Designing a minibinder against a Eubacteriales transposase domain protein

The target was the transposase IS116/IS110/IS902 C-terminal domain-containing protein from Eubacteriales.

Target sequence: MAAQQLIAGKETLAAMRAEMTRLDKQLPEYDTVVAMYGVREITAAQLIAEIGDVRRFPHRSSIVGFAGVNPAVDESGKHVSKSNPTTKRGSPHLRKTLYQIVCTCLKKAPTDEPVYQFLNKKRAEGKPYFVYMTATQNKFLRIYYARVKECLEAFDTKNAPQA

Starting binder sequence: MDALLIFFALTFLFILQLAAIALEIFSSIRSSPDDDDDDADELFSEFVSLIGDLPNITKYFFQYFKRIARRRRRRRR

In silico complex, binder last:
């Protein structure tokens, strides 16, 4: 009885996730987002849900602050604060998603990928695990912002309303 | 809106399913307090996991609908 109800609930949840993926594929930035290394259909949906229209952020630093991946932590291994504001501010779901993407990048070691090259550089500099993982999440977001913003601006120009 | 209707229907169904699961788990605990605790704990853990996914999905659909509404204003004929 309870096990069959759990299976039915899991199926309903899967249908909701499938609908998310279907709607995502209709968005103009979807192809740009899934082209980033470590981003699949579900991860793309999570990124888009948390970030929304990337142009609501006036600068790259704004989206980094929204996620709570502090640049000071990225650049200094000495910034070892128990009350790091970036880990308490911003979206915890976005940080979880970014961490998963960077973990994939670390495990697969795609030598031609700029995000991995940045990760590997920080690791080679002797940075601690937390520092280079956080710095890489920051780097991913900066690239995401630039690529998605360019994509959306090109799309709006091509499809601008006509008189 | 097809997407809005689909989301609302699936969410409503999912909430009804969660309520049914909760009642069955609670009834199971009352009926077999000692010997079936390990099975009930596993079912409860899976149930909590299901609940935990709903906020993320709801947030996605809310952001999607906000974005579509803003896009329609920019694309009005």
């Amino acid at each position: 009885m309870a096990a069959q109800q759990l299976i039915a609930g899991k199926e309903t949840l899967a249908a909701m996730r499938a609908e998310m993926t279907r709607l995502d594929k209709q968005l103009p930035e979807y192809d740009t987002v899934v082209a980033m290394y470590g981003v699949r259909e579900i991860t793309a949906a999570q990124l888009i849900a948390e970030i929304g229209d990337v142009r609501r952020f006036p600068h790259r630093s704004s989206i980094v602050g929204f996620a709570g991946v502090n640049p000071a932590v990225d650049e200094s291994g000495k910034h070892v604060s128990k009350s790091n504001p970036t880990t308490k501010r911003g979206s915890p779901h976005l940080r979880k998603t970014l961490y998963q993407i960077v973990c994939t990048c670390l495990k697969k070691a795609p030598t031609d990928e700029p995000v991995y090259q940045f990760l590997n550089k920080k690791r080679a500099e002797g940075k601690p695990y937390f520092v280079y993982m956080t710095a890489t999440q920051n780097k991913f977001l900066r690239i995401y912002y630039a690529r998605v913003k360019e994509c959306l601006e090109a799309f709006d120009t091509k499809n601008a309303p006509q008189a | 809106m097809d997407a809005l209707l689909i989301f609302f229907a699936l969410t409503f169904l999912f909430i009804l399913q969660l309520a049914a699961i909760a009642l069955e788990i609670f009834s199971s605990i009352r009926s077999s307090p000692d010997d079936d605790d390990d099975d009930a704990d596993e079912l409860f853990s899976e149930f909590v996991s299901l609940i935990g996914d709903l906020p993320n999905i709801t947030k996605y659909f809310f952001q999607y609908f906000k974005r579509i509404a803003r896009r329609r204003r920019r694309r009005r004929r």

All structures and outcomes described here were predicted by a structural model, and none was verified by experiment.

1. L10A+F47Y+K59L scored below the starting sequence. Originally, binder L10 lay against target A15 and M16, F47 grazed target L6, and K59 formed a salt bridge with target E50. The mutant could not be placed reliably, so lost packing and lost charge pairing were only possible explanations.

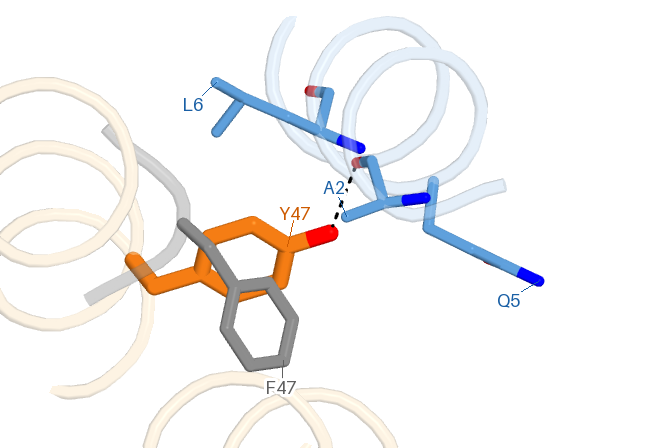
Binder F47Y is shown with target A2, Q5 and L6, the old side chain in gray, the new in orange and the target residues in blue. Each close-up shows one of several predicted models, with close polar atoms joined by dashes; the description keeps to bonds found in a majority of the models.

2. Q17R+R76L underperformed the parent sequence in silico. Binder Q17 had touched target A8 and hydrogen-bonded to target T12, whereas R76 had no lasting partner. Arginine may have fitted the glutamine site poorly, but the mutant's binding geometry was uncertain.

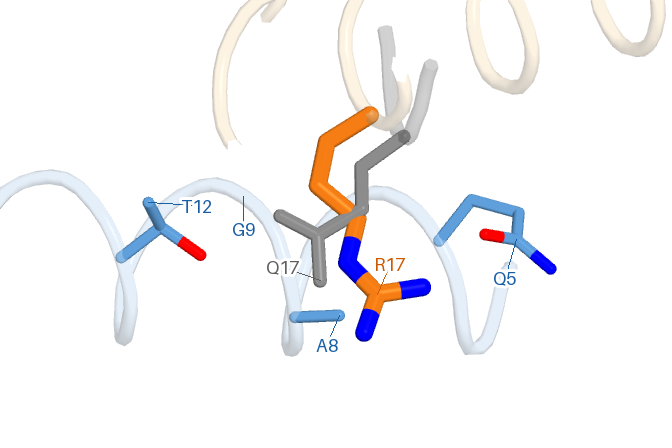
Binder Q17R is shown with target Q5, A8, G9 and T12.

3. Q17W+E24L+R75S gave weaker predicted binding. It replaced two hydrogen-bonding binder residues: Q17, paired with target T12, and E24, paired with the backbone of target A2. R75 had only brushed target P161. Losing those bonds may have mattered, although no dependable structure showed it.

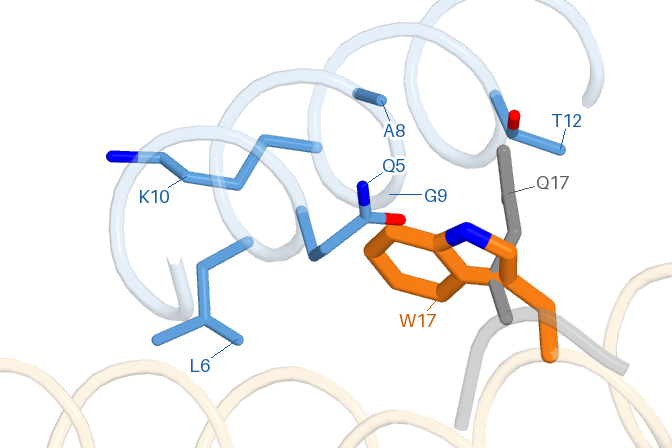
Binder Q17W is shown with target Q5, A8, G9 and T12.

4. F14L+I57V scored about level with the parent sequence and was not kept. Binder F14 had covered target G9, T12, L13 and M16, and I57 had met target L13, M16 and R17. Both substitutions kept hydrophobic character with less bulk, but their contacts remained unresolved.

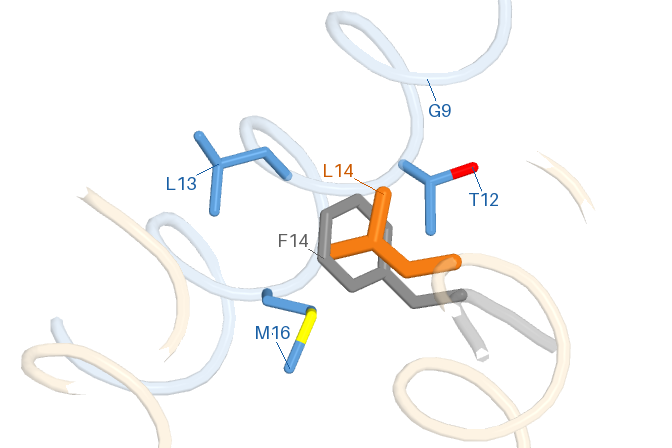
Binder F14L is shown with target G9, T12, L13 and M16.

5. A20Q+Y60A+R75N outperformed the parent sequence in silico and replaced it. Binder Y60 had hydrogen-bonded to the backbone of target M20 and D24. Alanine gave up those bonds but still touched target M20 and A49, while binder Y64 also reached M20. Binder position 20 still skimmed target Q5, and N75 had no stable partner. A smaller residue may have suited position 60, though no substitution was tested alone.

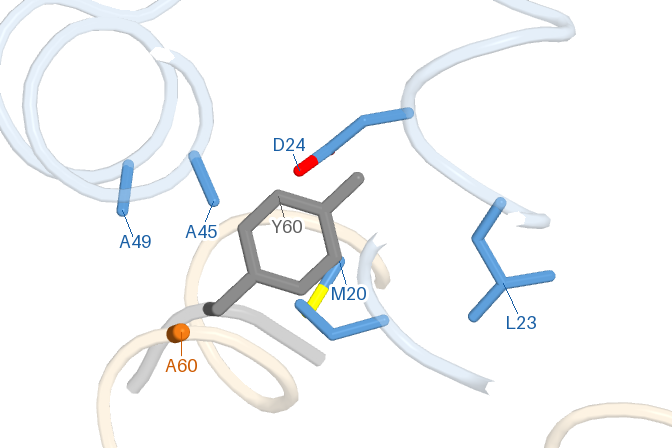
Binder Y60A is shown with target M20, D24, A45 and A49.

6. F47R+R71E scored far below the new parent sequence. Binder F47 had lightly touched target L6, as R71 had target L27 and P28. These marginal contacts did not explain so large a drop, and the mutant had no reliable placement.

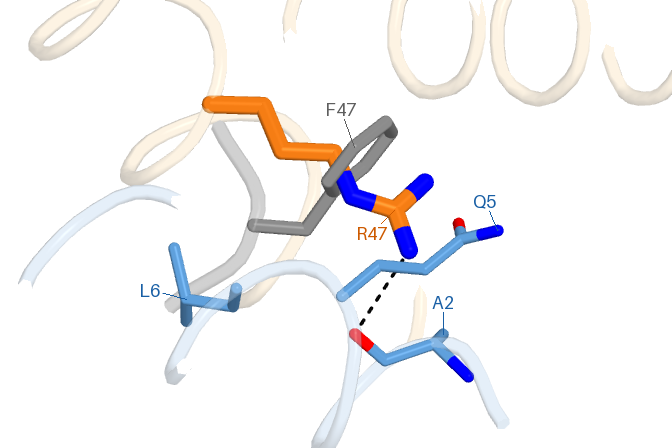
Binder F47R is shown with target A2, Q5 and L6.

7. With Y64L+I68V, predicted binding was far stronger, and both substitutions were carried forward. Binder Y64 had rested on target M20, L23 and L27. Leucine kept the first two and added target D24, A45, I48 and A49. V68 met target L23, Q26 and L27, where isoleucine had made no lasting contact. Elsewhere, binder F7 and T11 gained target M16, while I57 and A60 lost target M20. Leucine probably fitted this largely hydrophobic patch better than the longer, polar-tipped tyrosine, but the gain belonged to the pair.

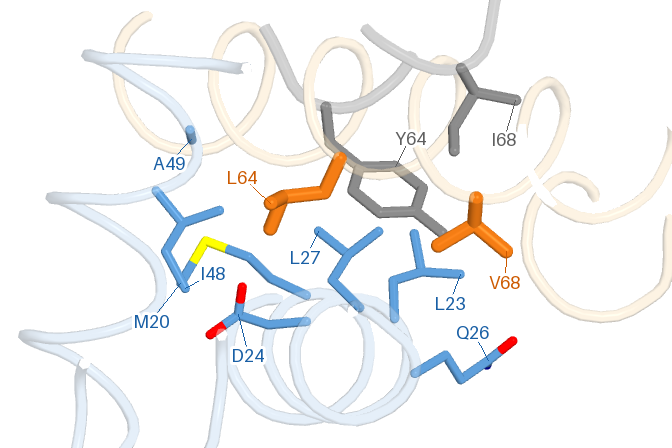
Binder Y64L+I68V is shown with target M20, L23, Q26, L27, I48 and A49.

8. L13K+K59R scored above the parent sequence and took its place. Binder position 13 touched target T12 before and after. R59 preserved the salt bridge to target E50 and also lay against target H93, which binder N56 stopped packing against. Arginine's broad, flat charged group can pair and pack at once, which may have helped, though L13K could also have contributed.

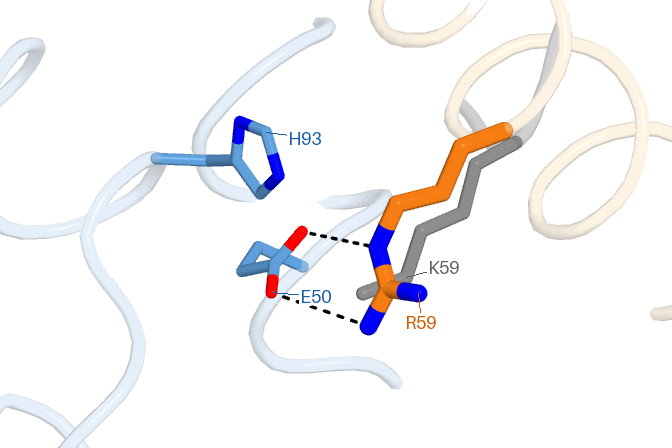
Binder K59R is shown with target E50 and H93.

9. A3H+Q20A+I57T left predicted binding essentially unchanged and was set aside. Binder A3 had hardly reached the target, whereas H3 hydrogen-bonded to target E19 and touched target R22. Meanwhile, A20 loosened contact with target Q5, and T57 lost target L13. Gains and losses may have cancelled.

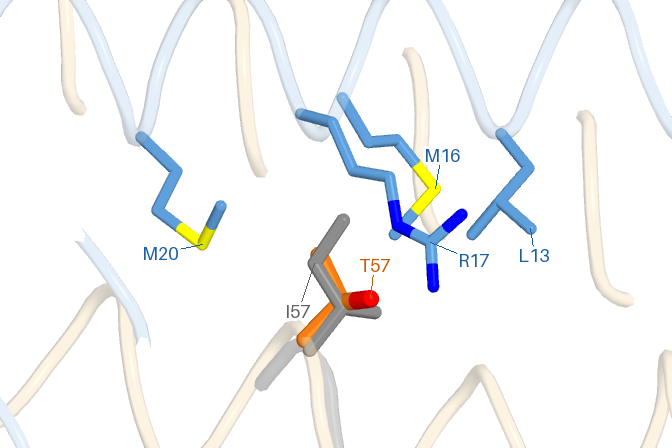
Binder I57T is shown with target L13, M16, R17 and M20.

10. A3H+A60T roughly tied with the parent sequence, which was retained. Binder H3 now touched target R22 and hydrogen-bonded to target Q26. T60 added target A45 and A49 to alanine's contact with M20. However, binder L64 lost target M20, and N56 lost a hydrogen bond to target H93. The new contacts brought no net benefit.

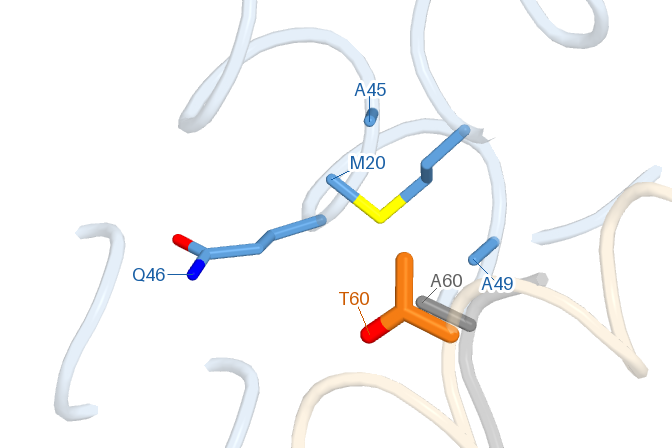
Binder A60T is shown with target M20, A45, Q46 and A49.

11. L10G+E46D underperformed in silico. Glycine gave up binder L10's packing against target A15 and M16, and the shorter D46 kept target L6 but lost the salt bridge to target K10. Either loss, or glycine's tendency to destabilize helices, could have been responsible.

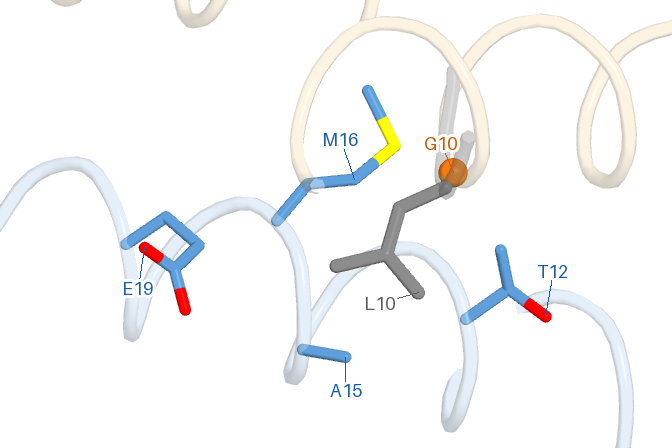
Binder L10G is shown with target T12, A15, M16 and E19.

12. For E24K+F61N+F65K, predicted binding was far weaker. Binder K24 lost target M1 and the backbone hydrogen bond to target A2. N61 scarcely reached target E19, M20 and L23, which phenylalanine had covered. K65 still touched target L23 but brought positive charge near target R22. Lost packing, lost bonding and repulsion plausibly added up.

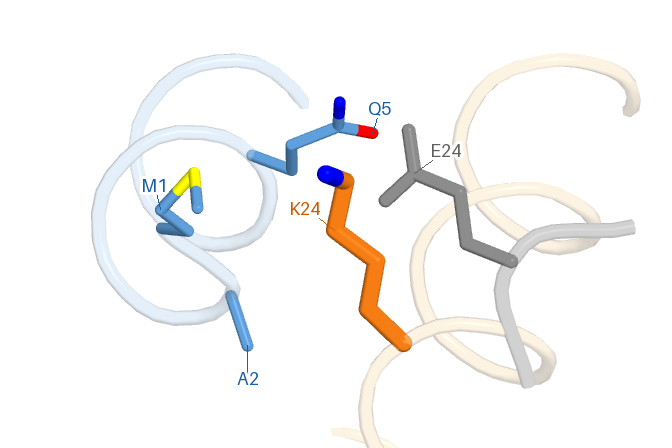
Binder E24K is shown with target M1, A2 and Q5.

13. F14S+A60T scored on a par with the parent sequence and was not adopted. Serine surrendered most of binder F14's packing on target G9, T12, L13 and M16, while T60 added target A45. Binder L50 and L54 picked up target L13, and L54 also met target M16, perhaps compensating for the missing ring.

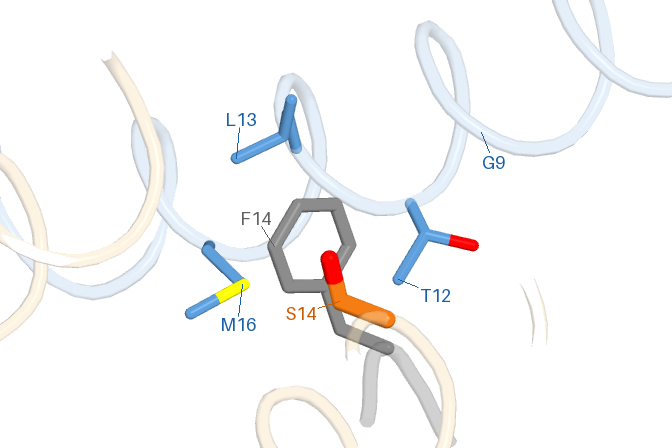
Binder F14S is shown with target G9, T12, L13 and M16.

14. L10V+L50Y+I57Q scored far below the parent sequence. Binder V10 retained target A15 and M16, and Y50 exchanged packing on target L6 for a hydrogen bond to its backbone. Q57 only grazed target L13, M16 and R17, where isoleucine had packed. A polar amide on this mostly nonpolar surface was a plausible cause, but it was not isolated.

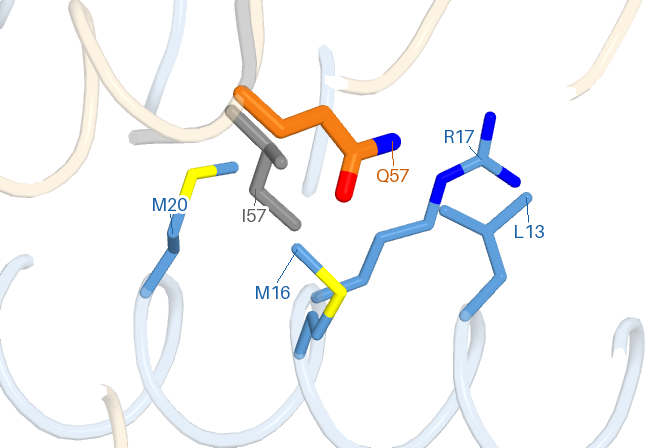
Binder I57Q is shown with target L13, M16, R17 and M20.

15. L54F+I57Y+F61R gave weaker predicted binding. Binder F54 settled against target M16, Y57 added target M20, and R61 formed a salt bridge with target E19 but lost target L23. On the binder's first helix, F7 and K13 lost packing and E24 lost its hydrogen bond. The larger side chains may have disturbed how the two helices sat on the target.

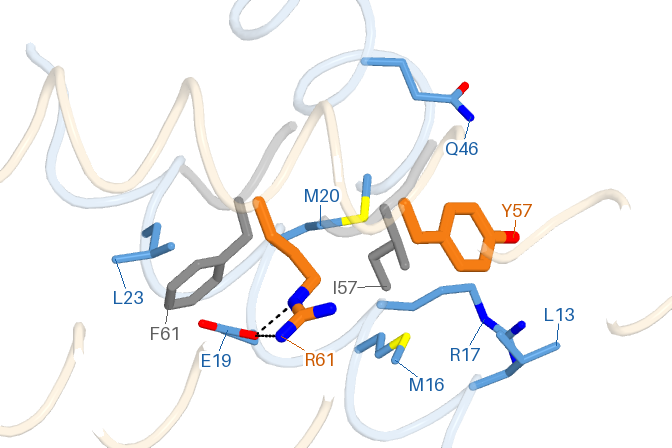
Binder I57Y+F61R is shown with target L13, M16, R17, E19, M20 and L23.

16. F14A+N56E made no clear difference in silico, so the parent sequence stayed. Binder A14 barely reached the ring's former site, and E56 lost asparagine's hydrogen bond to target H93. Binder L54 again met target M16. Neither the ring nor that bond appeared essential.

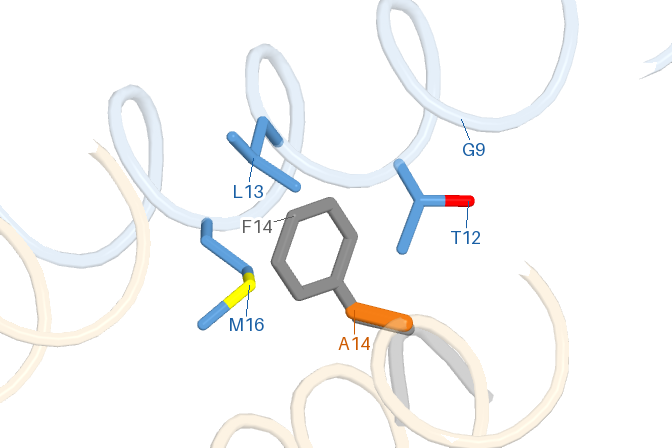
Binder F14A is shown with target G9, T12, L13 and M16.

17. F7Y+R59Y scored about the same as the parent sequence and was not kept. Binder Y7 preserved contact with target M16. Y59 lay against target E50 without a salt bridge and lost target H93, against which binder N56 now packed. The charge pair seemed replaceable in this setting.

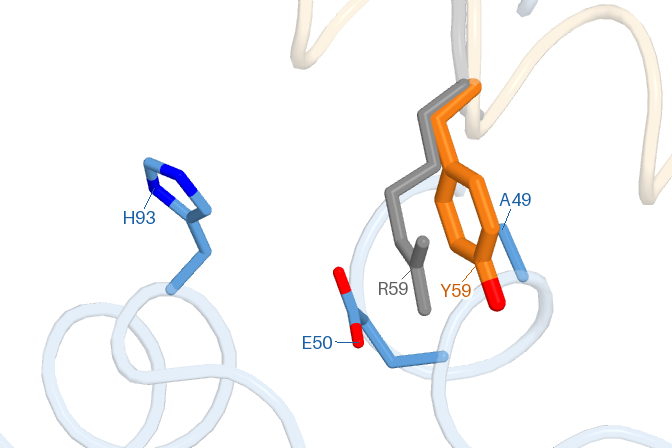
Binder R59Y is shown with target A49, E50 and H93.

The best design was mutant 8, which carried L13K+A20Q+K59R+Y60A+Y64L+I68V+R75N. Its predicted binding was far stronger than that of the starting sequence, and its interface was modelled with confidence.

Final binder sequence: MDALLIFFALTFKFILQLAQIALEIFSSIRSSPDDDDDDADELFSEFVSLIGDLPNITRAFFQLFKRVARRRRRNRR

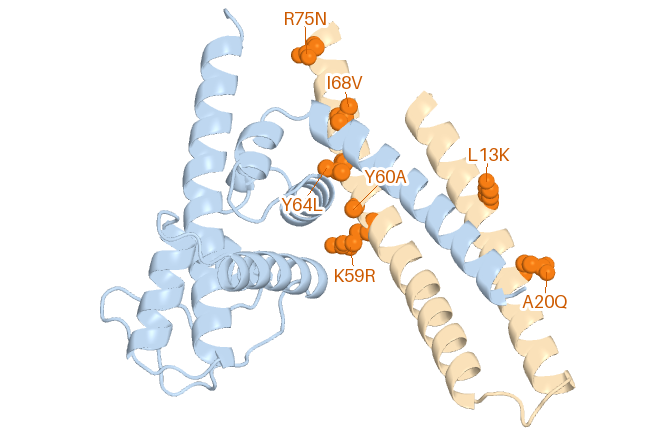
The whole final complex is shown with the target in pale blue, the binder in pale orange and the side chains that differ from the start as orange spheres.

Overall, the predictions favored two binder helices presenting a hydrophobic face to target L13, M16, M20 and L23. The largest gain came with aliphatic side chains at binder positions 64 and 68, leucine reaching target A45, I48 and A49 and valine covering target L27, alongside a small alanine or threonine at 60. Binder L10, L50, I57 and F61 supplied further nonpolar packing, although their importance was inferred from combined substitutions. Around this face, the favored design kept hydrogen bonds from binder Q17 and E24 to target T12 and A2, and salt bridges from binder E46, D53, R59 and R67 to target K10, R17, E50 and E29, respectively.

Binder positions 3 and 14 tolerated change, as did 59 with tyrosine and 57 with valine or threonine. The predictions disfavored mutants that put glycine at binder position 10, shortened E46, replaced Q17, E24 or F47, made F61 polar, introduced glutamine or tyrosine at 57, or placed lysine near target R22. They favored side chains that fitted without disrupting contacts elsewhere along the interface.